# Tuning a minibinder against a Pseudomonas protein

The starting design is a 90-residue minibinder that lays three helices against a largely helical surface. Its target is a putative phage abortive infection protein from an unclassified Pseudomonas, possibly just one domain of it. All structures and binding effects described here are computed, and none has been measured in a lab.

Target sequence: MYSLFRFIDDVEITQKKHLGAVVRSLLSNHELVFIFYNCLSEKGRKFNRFAIEYALFDNLDVELLLNKMHVVHADRATLGGNKVALSLYEVR

Starting binder: MKLSKEELKKLVKEVVELFAKELKEKFGIDDEESKKKLKELVKVAKENADKWVDRYEELKSKENPSKAEKATIKFFSELFKDFYDFKYDN

On the binder's first helix, V16, F19, L23 and F27 cover a patch that includes target F34, Y37 and H70. The second helix sets L41 against target H30 and V33, while binder K37 hydrogen-bonds to the target backbone. The third nestles F75 among hydrophobic target residues, including F47 and F50.

Each trial makes substitutions in the baseline, meaning the best binder so far, and is compared with it.

## Trial 1: A71V/D82R

What do valine and arginine do on the third helix?

Prediction: The pair comes out far ahead and becomes the baseline. Where A71 only grazed target V23, V71 packs against L19, F50 and Y54. D82 hardly engaged the target, but R82 hydrogen-bonds to target N38 and the G44 backbone and rests on F47. Longer reach plausibly helps at both positions, although the binder's tail loses contacts with target K43.

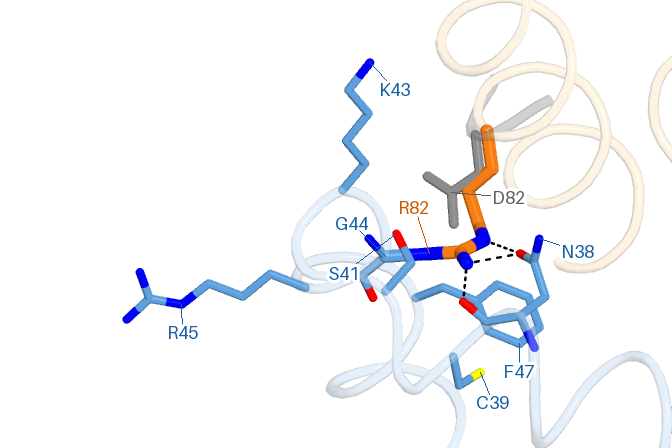
D82R near target N38, G44 and F47, with the old side chain gray, the new one orange and target residues blue. Here and below, any dashes link polar atoms that lie close in one sampled model; the description keeps to bonds found in a majority of the models.

## Trial 2: F19W/L41N

How does a larger ring fare alongside a polar replacement for leucine?

Prediction: This variant falls far behind. W19 keeps the phenylalanine's partners, but N41 gives up the leucine's packing against target H30, V33, Y37 and L66. An amide probably suits this largely hydrophobic patch poorly, though tryptophan's bulk may also matter.

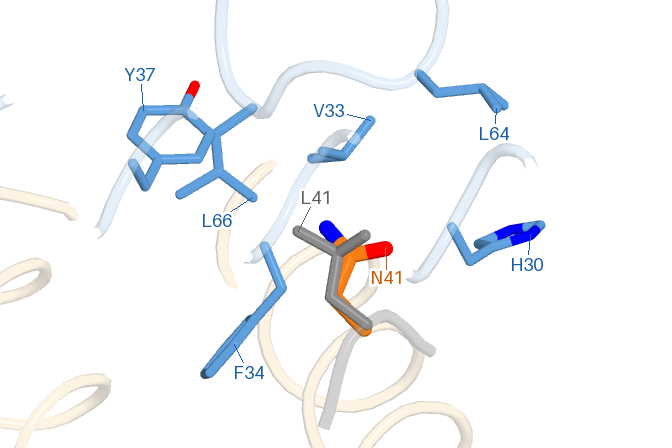
L41N beside target H30, V33, Y37 and L66.

## Trial 3: K37Q/F86Y

What happens with glutamine at 37 and tyrosine at 86?

Prediction: The design comes out behind. Q37 still touches target L66 but lacks lysine's hydrogen bonds to the backbone of target E63 and L65, a likely cost. Y86 merely brushes target S41 and K43.

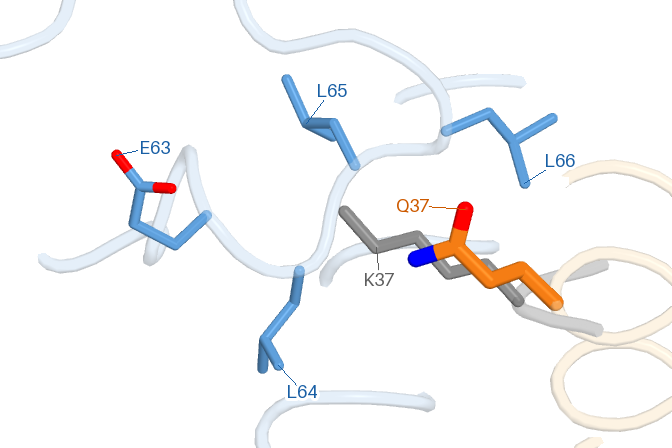
K37Q alongside target E63 through L66.

## Trial 4: R55Y/T72K

Do new side chains around target L26 matter?

Prediction: The result is about level, so the baseline stays. Y55 packs against target L26, which arginine only skimmed, and K72 keeps L26 while adding target V22. Binder A68 loses V22, however, and the added contacts bring no clear benefit.

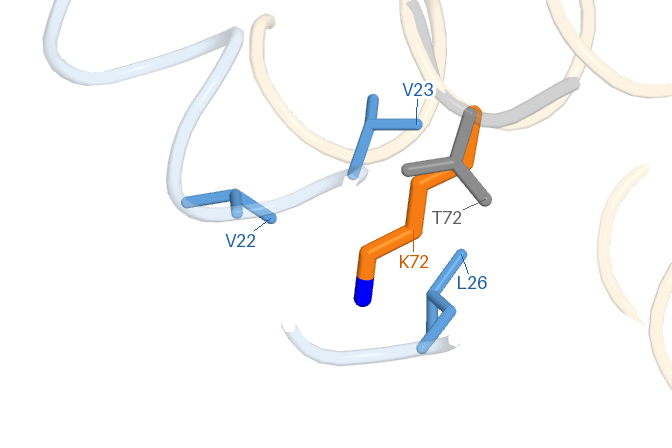
T72K with target V22, V23 and L26.

## Trial 5: K37L/K51N

What if two lysines on the second helix become neutral?

Prediction: The pair lands far behind. L37 cannot make lysine's hydrogen bonds to the target backbone at E63 and L65, and N51 loses the salt bridge to target E31. Both ammonium groups may be doing useful work.

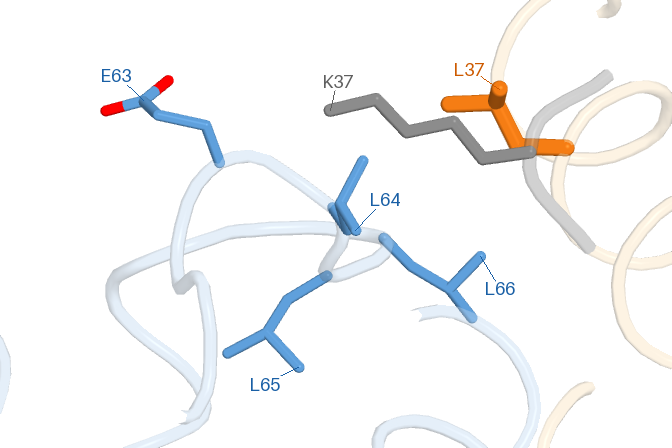
K37L next to target E63, L65 and L66.

## Trial 6: L41F/F75W

How does the interface respond to larger hydrophobic residues?

Prediction: It comes out far behind, with no reliable placement of the binder. In the baseline, L41 lies against target V33 and Y37, and F75 sits in the pocket around target F47 and F50. Crowding is possible, but there are no trustworthy new contacts to check.

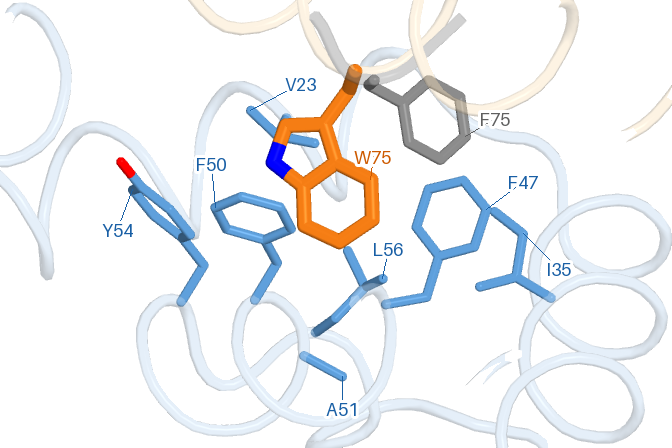
F75W among target V23, I35, F47 and F50.

## Trial 7: L23E/K67R

What follows from an acid at 23 and a different base at 67?

Prediction: The design trails by a wide margin. Like lysine, R67 hydrogen-bonds to target Q15 and touches L19. E23 loses leucine's packing against target Y37, and binder L41 loses that ring too. Placing a charge against the aromatic surface is the likelier problem.

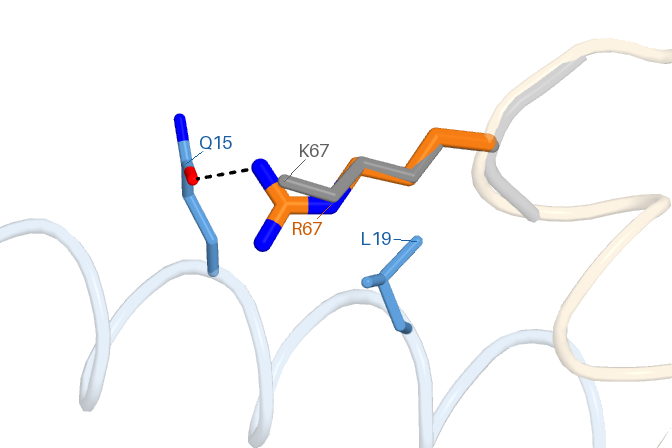
K67R beside target Q15 and L19.

## Trial 8: F75P/F83L

Can proline and leucine stand in for two phenylalanines?

Prediction: They finish far behind. F75 touched target V23, L27, I35, F47, F50 and L56, whereas P75 retains only F47. Position 83 makes little contact either way. Proline probably leaves the pocket underfilled and may distort the helix.

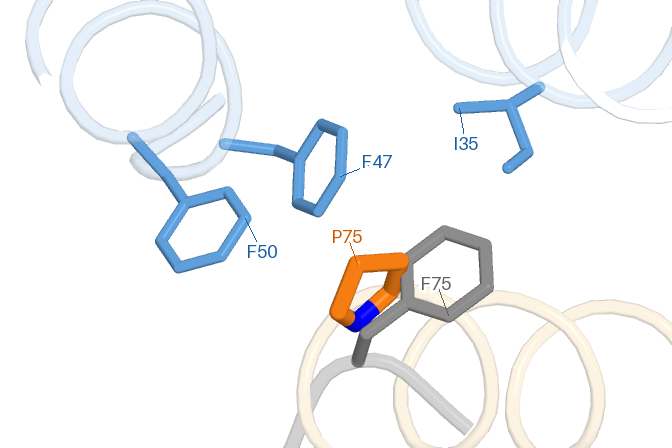
F75P near target I35, F47 and F50, with the old binder overlaid on the new pose.

## Trial 9: F19Y/L23R

What does added polarity do on the first helix?

Prediction: This combination is far behind, and its position on the target is uncertain. F19 and L23 both rest against target Y37 in the baseline. Disturbing that shared patch may be responsible, but the new contacts cannot be read.

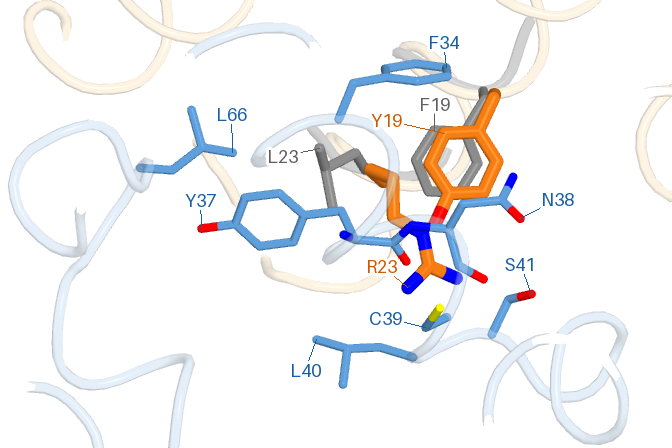
F19Y/L23R around target F34, Y37 and N38.

## Trial 10: V16L/S34K

How do longer side chains fare at 16 and 34?

Prediction: They put the design far behind. L16 contacts target F34 as valine did, while K34 forfeits serine's hydrogen bond to the target L66 backbone. Contacts with target E31, Y37 and H73 also slip elsewhere, suggesting a wider disturbance.

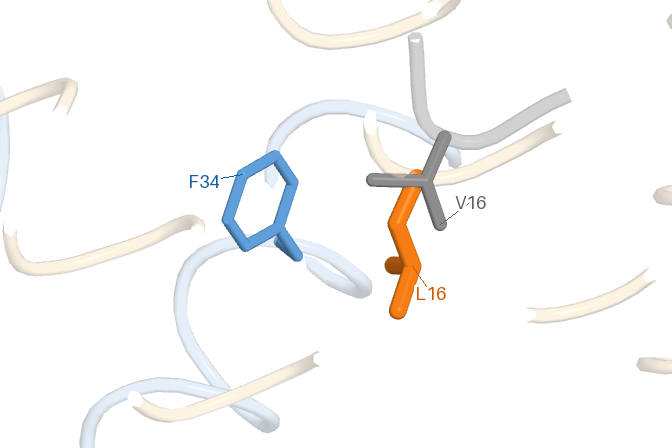
V16L against target F34.

## Trial 11: F19Y/F76L

What about tyrosine at 19 paired with leucine at 76?

Prediction: The baseline stays far ahead. Y19 preserves the old packing and adds hydrogen bonds to the backbone of target Y37 and N38. L76 loses a marginal touch on target L26, and binder W52 loses its hydrogen bond to target E31. These contacts do not readily explain so large a drop.

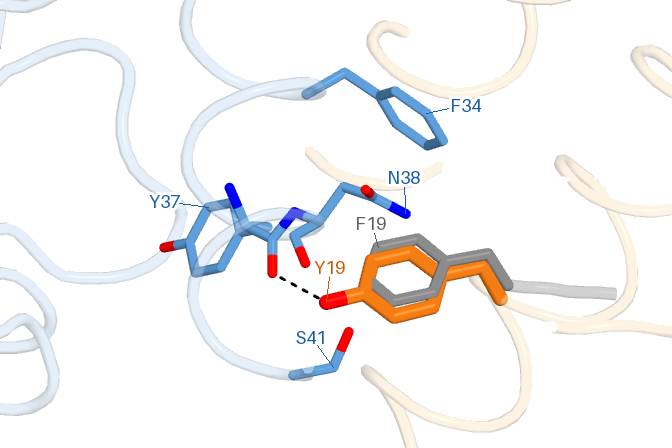
F19Y with target F34, Y37, N38 and S41.

## Trial 12: F27E/K51L

What if one position gains a charge and another loses one?

Prediction: The variant comes out behind. F27 spanned target Y37, H70 and H73, but E27 reaches only H70. L51 cannot form lysine's salt bridge with target E31. Either loss could account for the result.

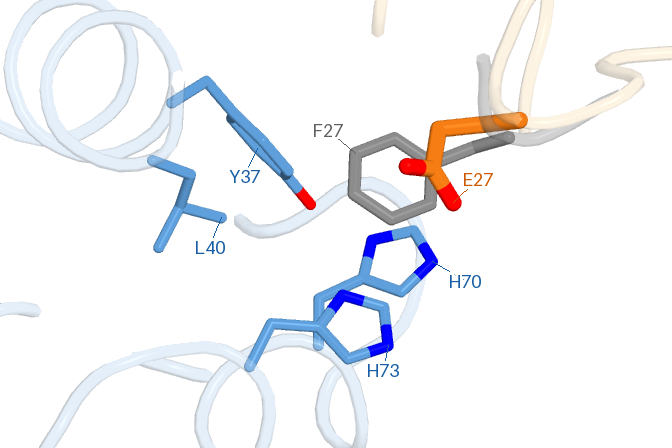
F27E near target Y37, H70 and H73.

## Trial 13: F27R/L41F

How does arginine at 27 combine with a ring at 41?

Prediction: Together they fall far behind, without a dependable bound arrangement. Both original residues pack against target Y37. Trial 6 also included L41F and ended similarly, which casts suspicion on the rigid ring without isolating it.

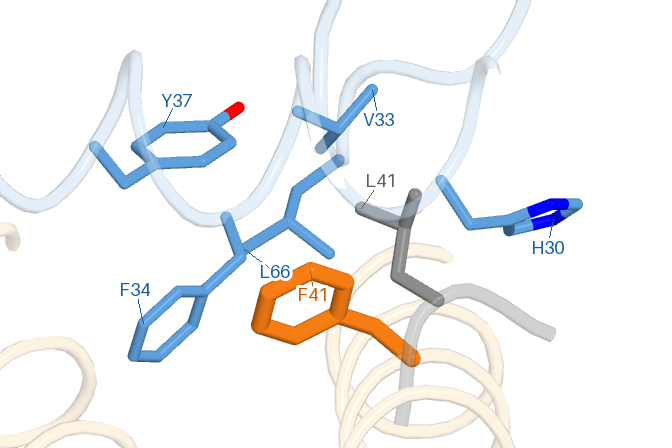
L41F amid target H30, V33, Y37 and L66.

## Trial 14: F27W/F75H

Are other rings interchangeable with these phenylalanines?

Prediction: This pair ends up far behind, and the binder cannot be placed with confidence. Histidine may be too polar for the pocket around target F47 and F50, or tryptophan too bulky beside target H70 and H73.

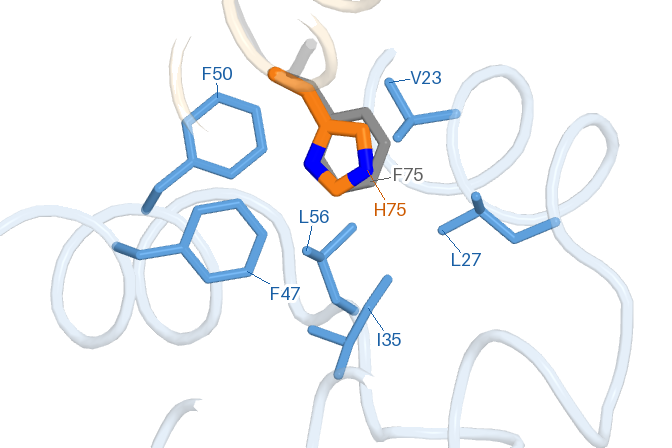
F75H surrounded by target V23, L27, F47 and F50.

## Trial 15: F27Y/K74P

What comes of a hydroxyl at 27 and proline at 74?

Prediction: The design drops behind. Y27 retains the phenylalanine's partners, but P74 loses lysine's packing against target F50. Proline lacks the backbone NH that helices use for hydrogen bonding, making it the more plausible cause.

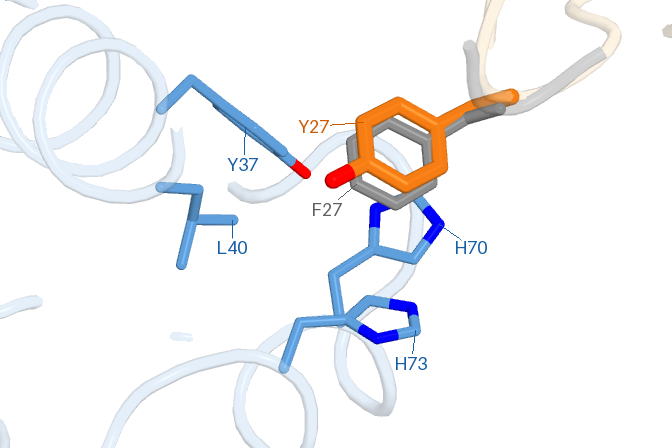
F27Y beside target Y37, H70 and H73.

## Trial 16: L41M/E78L

What do methionine at 41 and leucine at 78 change?

Prediction: They come out ahead, and both join the baseline. M41 keeps target V33 and Y37 while trading H30 and L66 for F34. Where E78 packed only against target F47, L78 also reaches K46 and F50. Methionine's flexibility and leucine's coverage of the aromatic patch may both contribute.

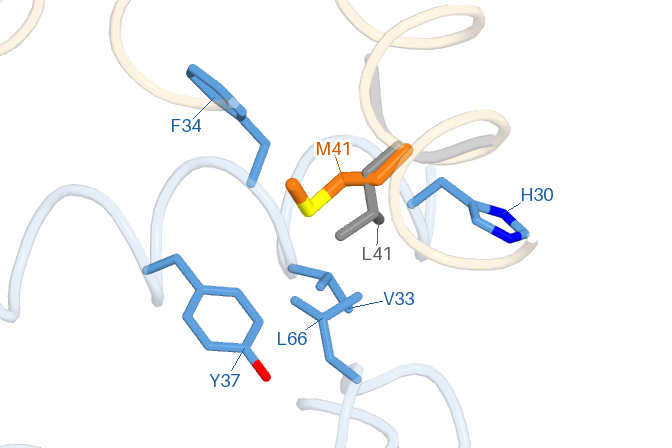
L41M among target V33, F34 and Y37.

## Trial 17: F19R/K26V

How do arginine at 19 and valine at 26 compare?

Prediction: They roughly tie with the baseline and are not kept. R19 gives up packing against target Y37 but hydrogen-bonds to its backbone and to N38, while still touching F34. V26 loses only a faint contact with target L40. Position 19 apparently does not require a ring.

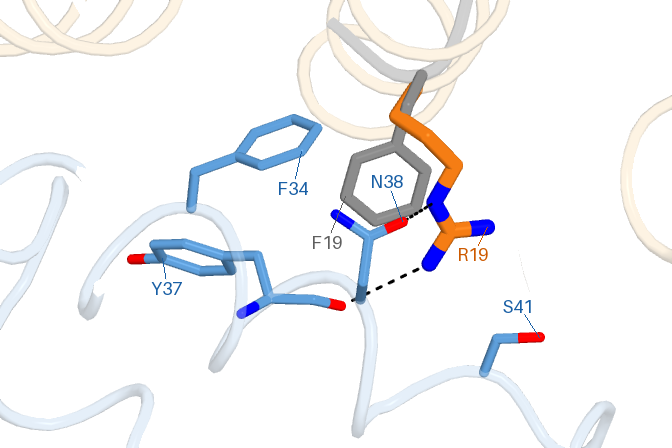
F19R near target F34, Y37 and N38.

## Trial 18: V16A/F19Q

What happens when neighboring side chains on the first helix shrink?

Prediction: The pair moves ahead and becomes the baseline. A16 still touches target F34. Q19 keeps packing against target F34, Y37 and N38, and adds hydrogen bonds to the F34 and N38 backbone and the N38 side chain. That mix may outweigh packing lost elsewhere, though alanine's share cannot be separated.

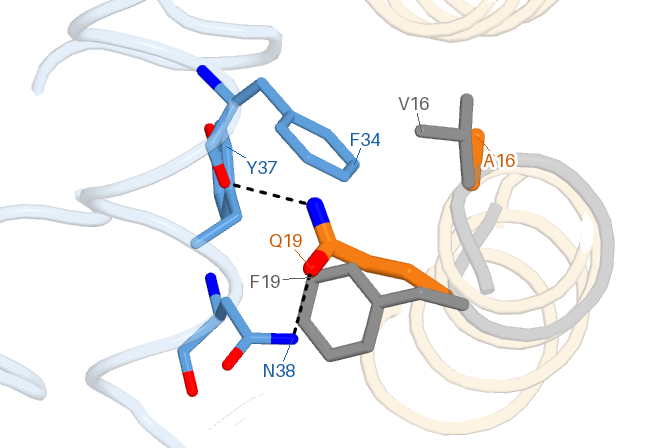
V16A/F19Q facing target F34, Y37 and N38.

## Trial 19: V71T/L78A

What do threonine and alanine do on the third helix?

Prediction: The variant finishes behind. T71 keeps target L19 but loses F50 and Y54, while A78 keeps target F47 but loses K46 and F50. This supports the idea that hydrophobic coverage around target F50 matters.

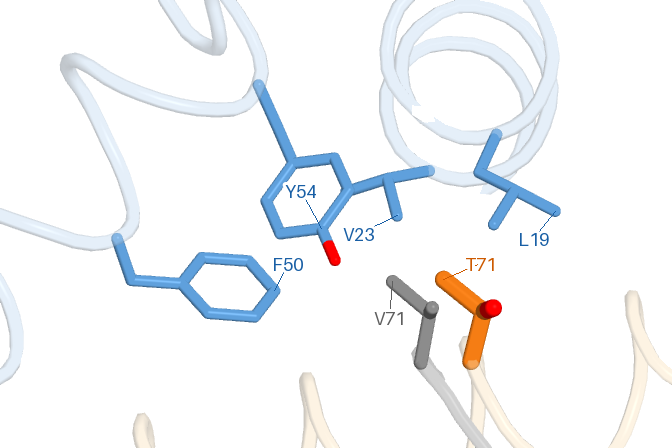
V71T beside target L19, F50 and Y54.

## The best design: V16A/F19Q/L41M/A71V/E78L/D82R

The best design carries the substitutions from trials 1, 16 and 18. It comes out far ahead of the start in the prediction, with a confidently modelled interface.

Final binder: MKLSKEELKKLVKEVAELQAKELKEKFGIDDEESKKKLKEMVKVAKENADKWVDRYEELKSKENPSKAEKVTIKFFSLLFKRFYDFKYDN

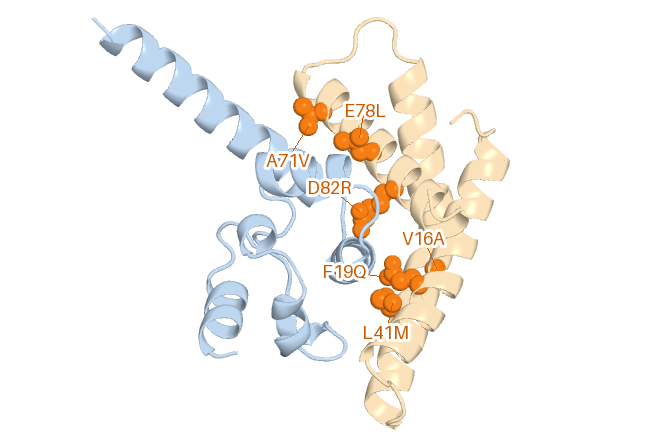
The whole final complex, with the target pale blue, the binder pale orange and side chains that differ from the start as orange spheres.

## What this target wants from a binder

Because substitutions came in pairs, single-position preferences are inferences. The predictions favor hydrophobic coverage around target F47 and F50, with binder F75 flanked by V71 and L78. Nearby, they favor arginine at binder position 82, which can donate hydrogen bonds along the target stretch from N38 to G44.

Around target F34, Y37 and N38, the favored binder has a small A16, a Q19 that both packs and hydrogen-bonds, a hydrophobic L23 and a flexible M41. It keeps F27 against target H70 and H73, S34 and K37 facing the target backbone near L66, and N48, K51 and W52 around target E31.

The predictions disfavor designs with proline in the third helix, charge at binder positions 23 or 27, larger rings at 19, asparagine or phenylalanine at 41, or any of the tested replacements for K37, K51 and F75. Extra bulk or hydrogen bonds alone are no guarantee, as the favored side chains are those that seem to match the size and polarity of the surface they face.